# Reading a nanobody interface on a DNA glycosylase

A glutamate sits on one strand of the target, offering a charged side chain and a backbone open to hydrogen bonding. The target is a 3-methyladenine DNA glycosylase/8-oxoguanine DNA glycosylase from Burkholderiaceae, possibly just one domain of it, and the binder is a nanobody. All structures and binding outcomes here are computed predictions, not measurements.

Target: MSAVQRTDEVPEPAEDASATLELPFRAPYDWPRMLRFLAGRATPGVEAVEDGAWLRAIDFNGASGTLAVRRHARKRCLVAQIDGPVSRHAAALAAPLGRVFDIHANPAAIAGGLGADPWLGPLVTAAPGLRVPGAWSGF

Starting nanobody: EVQLVESGGGLVQTGDSLRLSCAASGSFFGLRDFAWFRQAPGKQRELVARVNFEGKTYYADFAKVRFTISRDTAKQTVYLQMSSLRPEDTAVYYCAVKLFGEYYWGQGTQVTVSS

This is the structural model for those sequences.
């Protein structure tokens, strides 16, 4: 349930701005494992994992805000909610988010390529949808 | 899971001060935006004040002079300090947290200001 009542005065300030990005991926995607990786490396006070979502403070091109990412309940995409002045840069955040969450990986090609590797093949076969999280340095 | 528990409401007289508290649980406190809303009998719920994760505040015009929102990350608590209360401030006051573009509400605390 949501409700936001505005005052009868000026428009909402930029800190109330928001944007939503959908980040499509090819199934399968092991979102719980991705969250475990992120939780294990979370910087206290800057990022956190809770309730199926990853949250962090961001500063991009001099604009600040927060970013929350969760898996869509039905669609094959992640959903990124961007709040605050940084939301005006939402389009520019799509590529770094895609890298952080490895959304462009092709699980079938990975399985085909690495499945023949005597070292990695059994790991890939045992963990369908495994993704390699990218760095979020500098954000 | 975030839980919001408001306290500090009550019956006061015109001109009094009152501080409302909102205890918020969860590991996300320092990354969340919070707000106070109020709803008087027969009226729609209205924004009183907001505080973002960096401590920046925004106030409705009726609240700008008399009310102060603040947050204490160590105590995981959001406050609304109300001064010079008037009968028209009588309402249920709700703490709210913003996540995924939407506010989630506490159960509210009643503030009644008598003449």
């Amino acid at each position: 349930m949501s409700a936001v009542q505005r005052t009868d005065e000026v428009p909402e300030p930029a800190e109330d701005a928001s944007a939503t990005l959908e980040l499509p991926f090819r199934a399968p995607y092991d979102w719980p494992r991705m969250l475990r990786f992120l939780a294990g490396r979370a910087t206290p006070g800057v990022e956190a994992v809770e309730d199926g979502a990853w949250l962090r403070a961001i500063d991009f091109n001099g604009a600040s805000g927060t970013l929350a990412v969760r898996r869509h309940a039905r669609k094959r995409c992640l959903v990124a909610q961007i709040d605050g002045p940084v939301s005006r840069h939402a389009a520019a955040l799509a590529a770094p988010l895609g890298r952080v969450f490895d959304i462009h990986a092709n699980p079938a090609a990975i399985a085909g390529g690495l499945g023949a590797d005597p070292w990695l093949g059994p790991l890939v076969t045992a963990a369908p949808g495994l993704r390699v999280p990218g760095a979020w340095s500098g954000f | 899971e975030v839980q919001l528990v408001e306290s500090g409401g009550g019956l006061v007289q015109t001109g009094d001060s009152l501080r409302l508290s909102c205890a918020a649980s969860g590991s996300f406190f320092g990354l969340r935006d919070f707000a106070w809303f109020r709803q008087a009998p027969g009226k729609q719920r209205e924004l009183v004040a907001r505080v973002n994760f960096e401590g920046k505040t925004y106030y409705a015009d009726f609240a700008k002079v008399r009310f102060t929102i603040s947050r204490d990350t160590a105590k995981q608590t959001v406050y609304l300090q109300m001064s010079s209360l008037r009968p028209e401030d009588t309402a249920v006051y709700y703490c709210a947290v913003k996540l995924f573009g939407e506010y989630y509400w506490g159960q509210g605390t009643q503030v009644t200001v008598s003449s």

Numbering is sequential along each chain. The nanobody's first binding loop, CDR1, meets that glutamate, target E50. CDR2 lies near target T66 and D16, and CDR3 covers target A68. Each trial makes replacements in the working design, the best nanobody so far.

## The loops across the strands

Q: Binder E54 hydrogen-bonds to target S64. What is your call on E54→R: keep, cut or indifferent?

A: Indifferent; predicted binding is flat, so E54 stays. The pose shifts and arginine forms a salt bridge with target D59, perhaps an even trade.

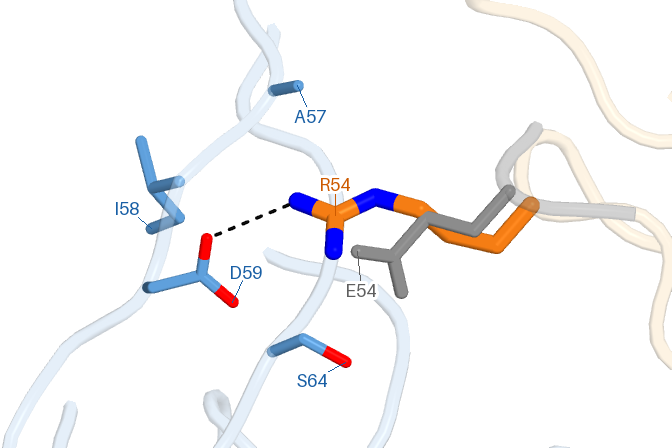
E54→R near target D59 and S64, with the old side chain gray, the new orange and target residues blue. In every panel, a dashed line is a polar contact in that particular model; some don't hold up in repeat predictions, and the text doesn't count them.

Q: Binder L31 rests against target V46, E47, L55, R56 and A57, while binder Y103 has no regular partner. Is L31→A with Y103→S better, worse or the same?

A: Worse, by prediction, with no reliable placement of the nanobody. Alanine may leave the patch underfilled, though either replacement could be responsible.

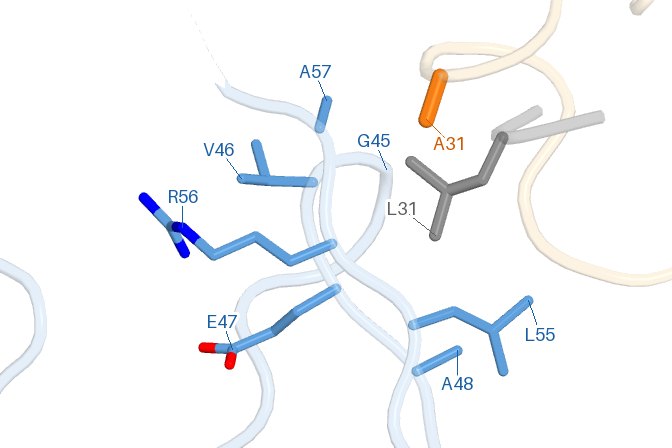
L31→A near target V46, L55 and R56.

Q: Binder F53 covers target A57, G65 and T66, and binder F100 covers target A53, A68, R70 and Q81. Does F53→L with F100→L hurt or help?

A: It hurts predicted binding, and the pose becomes uncertain. Leucine may fit one or both surfaces poorly.

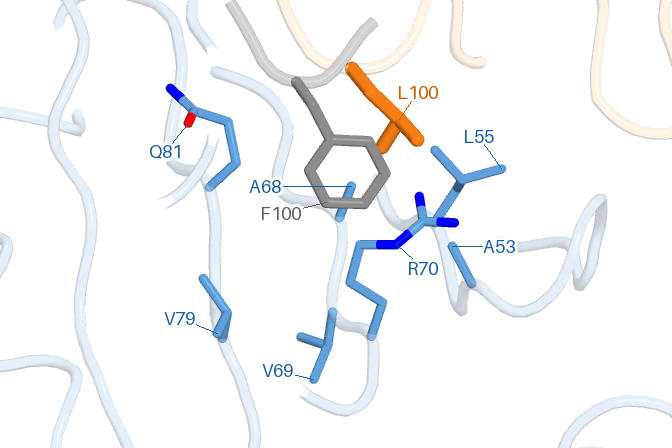
F100→L near target A68, R70 and Q81.

## Charged edges and the CDR3 patch

Q: Binder Y104 makes no lasting target contact. What consequence does Y104→K have?

A: Predicted binding becomes stronger, and K104 enters the working design. In a shifted pose it forms a salt bridge with target D51, while binder F100 gains target V69. Pairing opposite charges probably contributes.

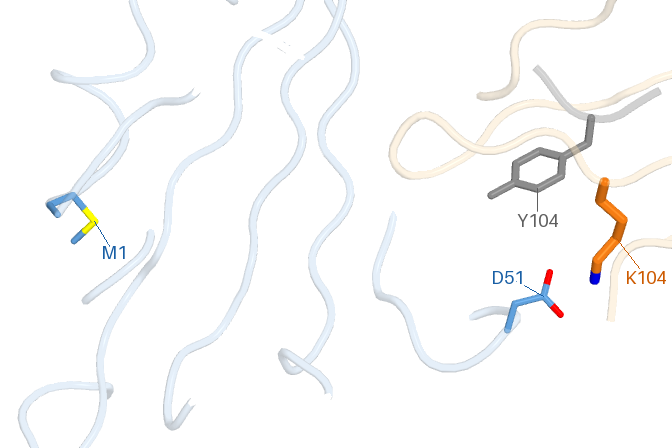
Y104→K near target M1 and D51.

Q: Binder R50 bonds to target D16 and the A14 backbone; binder K98 pairs with target E12 and E15. Keep, cut or indifferent for R50→Y with K98→P?

A: Indifferent; modelled binding is flat and neither is adopted. Tyrosine meets target P13 and proline grazes E12. The pose shifts, bringing binder R32 into a salt bridge with target E50, which may offset those lost.

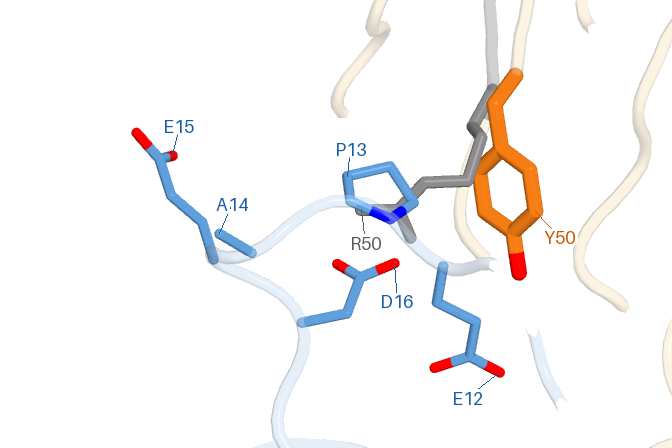
R50→Y near target P13, A14 and D16.

Q: Binder R32 leans on target L55, and binder Y103 now touches target V10. Is R32→Y with Y103→L better, worse or the same?

A: Far worse in the prediction, with no dependable pose. Losing positive charge near acidic target residues may matter, but the replacements are not separated.

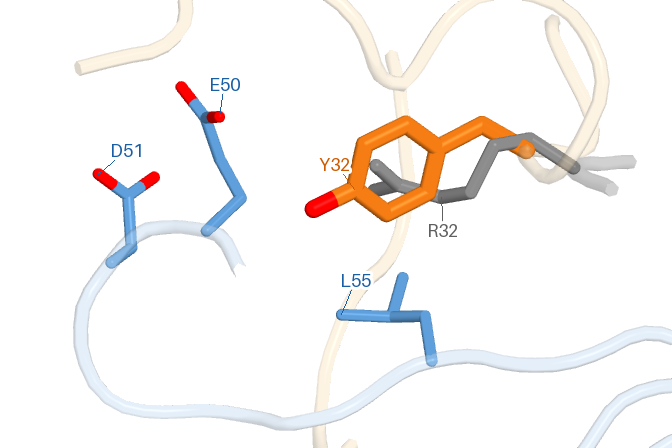
R32→Y near target E50, D51 and L55.

Q: Binder F53 touches target G65 and T66; binder F100 spans target A53, A68, V69, R70, V79 and Q81. Does F53→T with F100→M hurt or help?

A: Neither, as computed, so both phenylalanines stay. Threonine retains target T66, methionine covers most of the old patch, and binder R32 pairs with target D51. A long, flexible nonpolar chain can apparently stand in for the ring at 100.

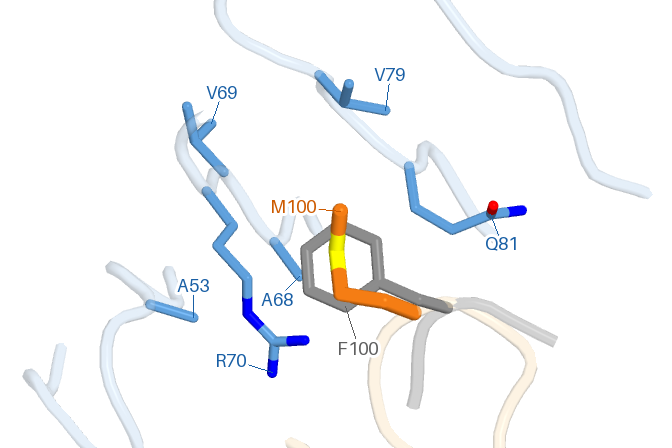
F100→M near target A68, R70, V79 and Q81.

Q: With binder F100 on that patch and Y103 against target V10, what follows from F100→I with Y103→R?

A: Predicted binding becomes much weaker, leaving no trustworthy pose. Isoleucine branches close to the backbone and may spread poorly over the patch, though the arginine could also be at fault.

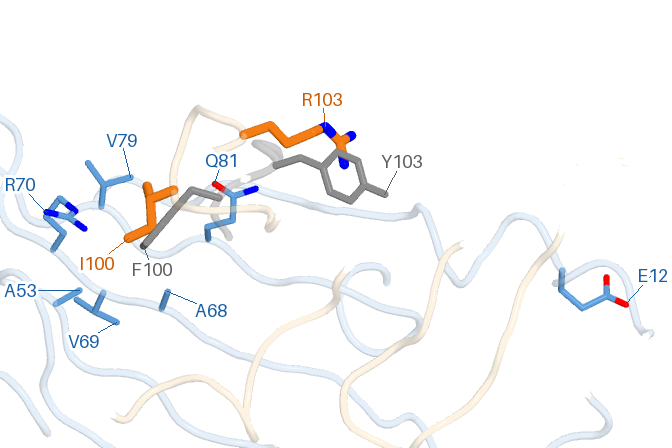
F100→I and Y103→R with target E12, A68 and R70.

Q: Binder R32 contacts target L55, and binder F100 lies over target A68 and its neighbours. What is your call on R32→Y with F100→D?

A: Cut; predicted binding worsens sharply and no clear pose emerges. Burying aspartate on a largely nonpolar surface is probably costly, but R32→Y also features in an earlier large loss.

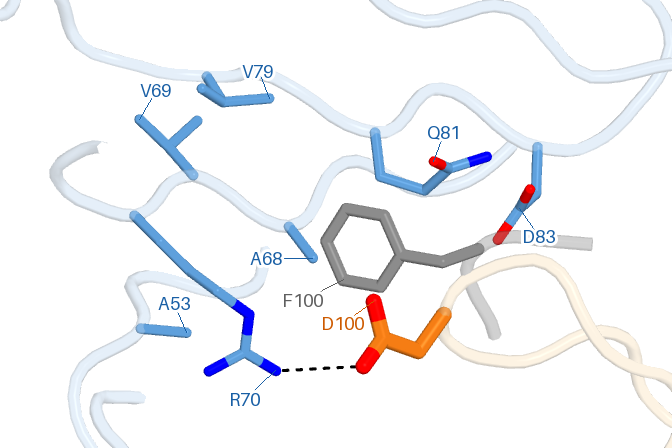
F100→D near target A68, V69 and V79.

## Around the glutamate strand and CDR3

Q: Binder S27 only brushes target A48, V49 and E50. Is S27→R better, worse or the same as the working design?

A: The same, by prediction, so serine stays. Arginine makes a backbone hydrogen bond to target E50, a kind of contact that need not exploit its charge.

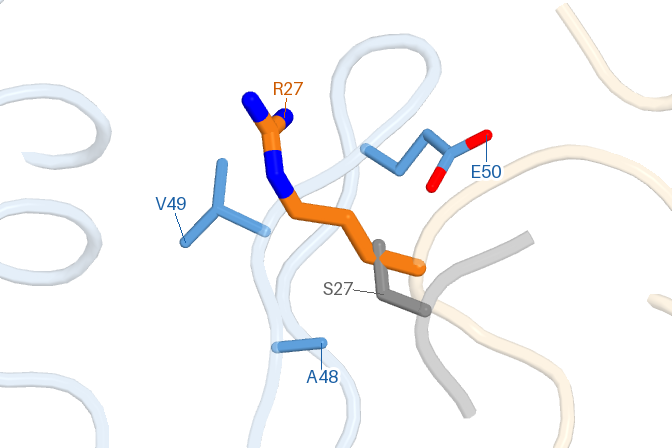
S27→R near target A48, V49 and E50.

Q: Binder K98 forms salt bridges with target E12 and E15. Does K98→W hurt or help?

A: Neither, in the model, and lysine remains. The pose shifts, tryptophan hydrogen-bonds to target D83, and binder K56 takes over target E15. This acidic loop seems to accept alternative partners.

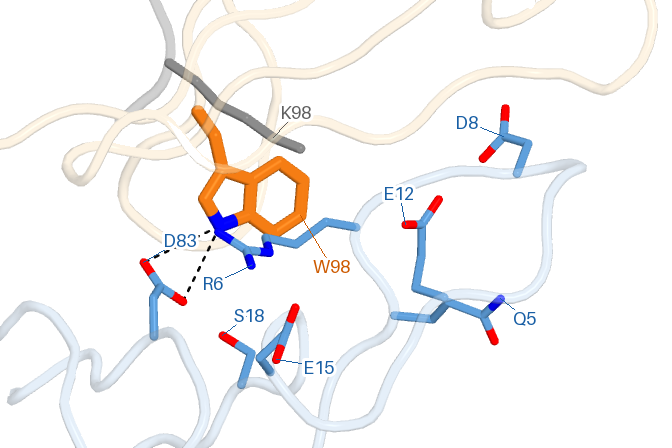
K98→W near target E12, E15 and D83.

Q: Binder F28 lies against target E50, and binder F100 covers the patch around target A68. What consequence does F28→S with F100→W have?

A: Predicted binding becomes much stronger, and both join the working design. Serine hydrogen-bonds to target E50 through backbone and side chain, while tryptophan covers target A53, A68, V69, R70 and Q81. In the shifted pose, binder R32 pairs with target E50, and binder N52 and K56 bond to target E15. A hydroxyl plausibly suits the glutamate and a broad ring the patch, but neither earns the credit alone.

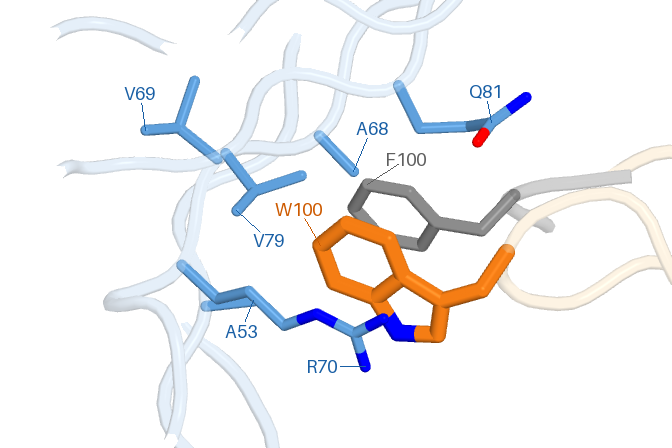
F100→W near target A53, A68, R70 and Q81.

## CDR1 and the flank of CDR2

Q: Binder S28 hydrogen-bonds to target E50, while binder Y58 skims target V10 and E12. Keep, cut or indifferent for S28→Q with Y58→K?

A: Cut; modelled binding worsens. Glutamine touches target A48 and L55 but keeps only the backbone bond to E50, and lysine meets target P13. Binder S27 and L31 also lose contacts, suggesting that CDR1 sits less snugly.

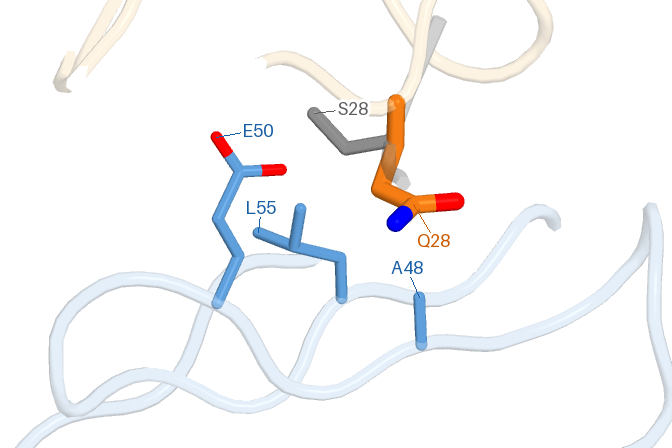
S28→Q near target A48, E50 and L55.

Q: Binder L31 nestles among target V46 to A48 and L55 to A57, and binder Y58 grazes target V10 and E12. Is L31→V with Y58→F better, worse or the same?

A: The same, as predicted, so neither is retained. Valine keeps target V46 and R56, and phenylalanine finds no steady partner. A somewhat smaller nonpolar group apparently suffices at 31.

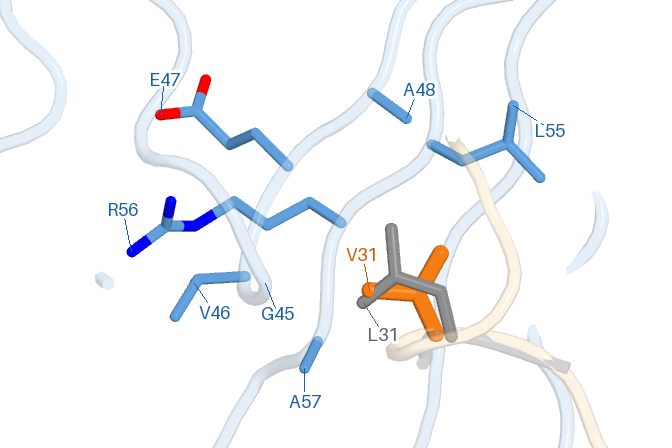
L31→V near target V46 and R56.

Q: Binder S27 has a backbone hydrogen bond to target E50, and binder G30 has no consistent contact. Does S27→R with G30→P hurt or help?

A: It helps predicted binding, and both enter the working design. Arginine keeps the bond and lies along target E50, while proline meets target G45. Binder R50 settles against target P13 and D16, and binder R32 leaves target L55. Proline may steady the loop, since S27→R alone is neutral earlier, but that comparison uses a different working design.

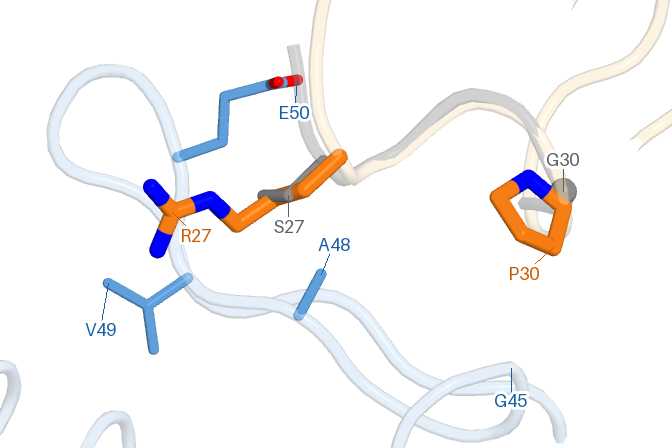
S27→R and G30→P near target G45 and E50.

Q: Binder Y58 now has no stable target partner. What does Y58→N do to binding?

A: Nothing; predicted binding is unchanged and tyrosine stays. The pose shifts, but asparagine also finds no partner, which probably explains the indifference.

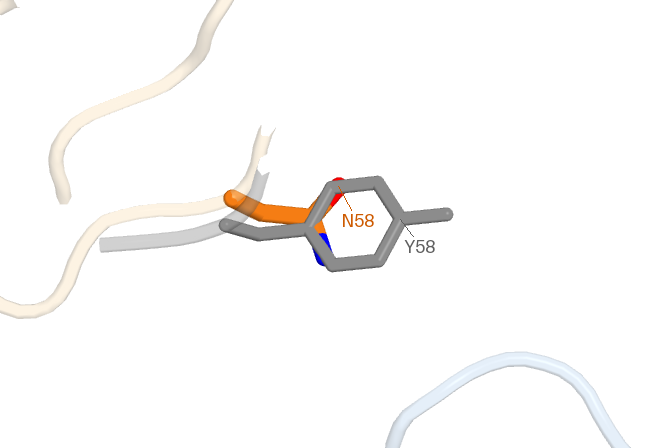
Y58→N, with no target residue close enough to draw.

Q: Binder S28 bonds to target E50, and binder L31 fills the patch around target V46 and L55. What is your call on S28→Y with L31→K?

A: Cut; predicted binding worsens greatly, with no credible pose. Tyrosine may crowd the glutamate, lysine may bury a charge, or both.

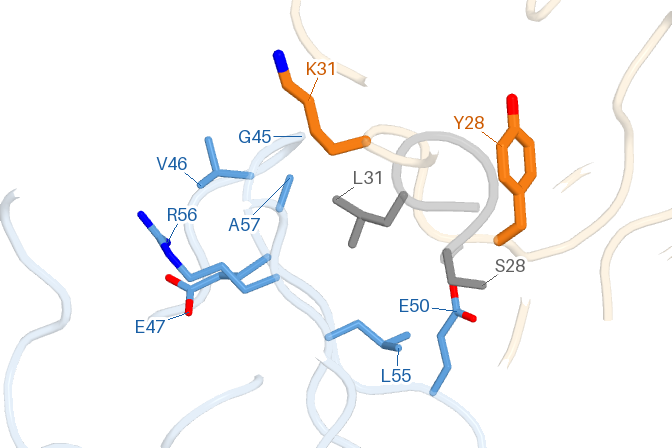
S28→Y and L31→K near target V46, E50 and L55.

Q: Neither binder Y58 nor Y59 steadily touches the target. Is Y58→N with Y59→F better, worse or the same?

A: The same in the prediction, and the working design stands. Neither new residue engages the target. Binder R50 fits less closely against target P13 and D16, seemingly at little cost.

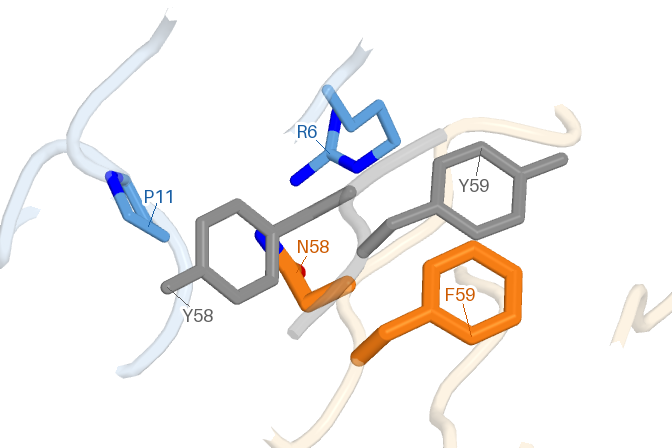
Y58→N and Y59→F with target R6 and P11.

## The whole interface

The best design carries S27→R, F28→S, G30→P, F100→W and Y104→K, and is predicted to bind far better than the start.

Final nanobody: EVQLVESGGGLVQTGDSLRLSCAASGRSFPLRDFAWFRQAPGKQRELVARVNFEGKTYYADFAKVRFTISRDTAKQTVYLQMSSLRPEDTAVYYCAVKLWGEYKWGQGTQVTVSS

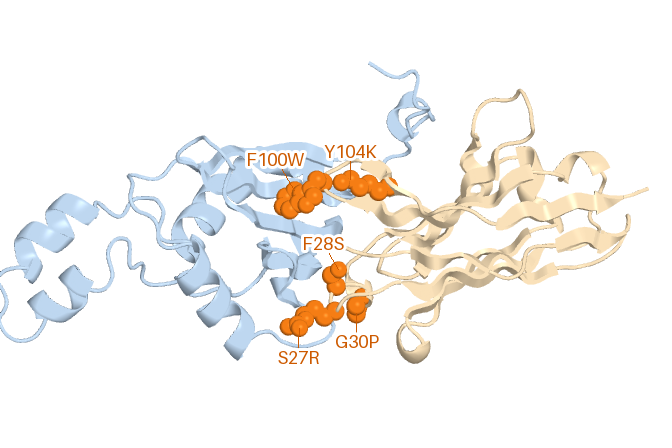
The final complex, with the target pale blue, the binder pale orange and side chains that differ from the start as orange spheres.

The predictions favor surrounding target E50 with polar partners: a backbone hydrogen bond at binder position 27, a small hydroxyl at 28 and a positive charge at 32. Alongside these, they favor proline at 30, tested only with R27, and leucine or valine at 31. Binder position 100 appears to want a broad or flexible nonpolar side chain over target A68 and R70, with tryptophan faring best in company with S28.

Lysine at binder 104 is the only replacement predicted to help alone, although its salt bridge is not among the final contacts. Binder R50 and K56 pair with the target's acidic loop, while binder positions 50, 53, 54, 58, 59 and 98 each tolerate some change.

The predictions disfavor combinations that put glutamine or tyrosine at binder 28, alanine or lysine at 31, tyrosine at 32, or leucine, isoleucine or aspartate at 100, as well as those that replace Y103. All these warnings come from paired replacements, so the blame on any single residue remains an inference.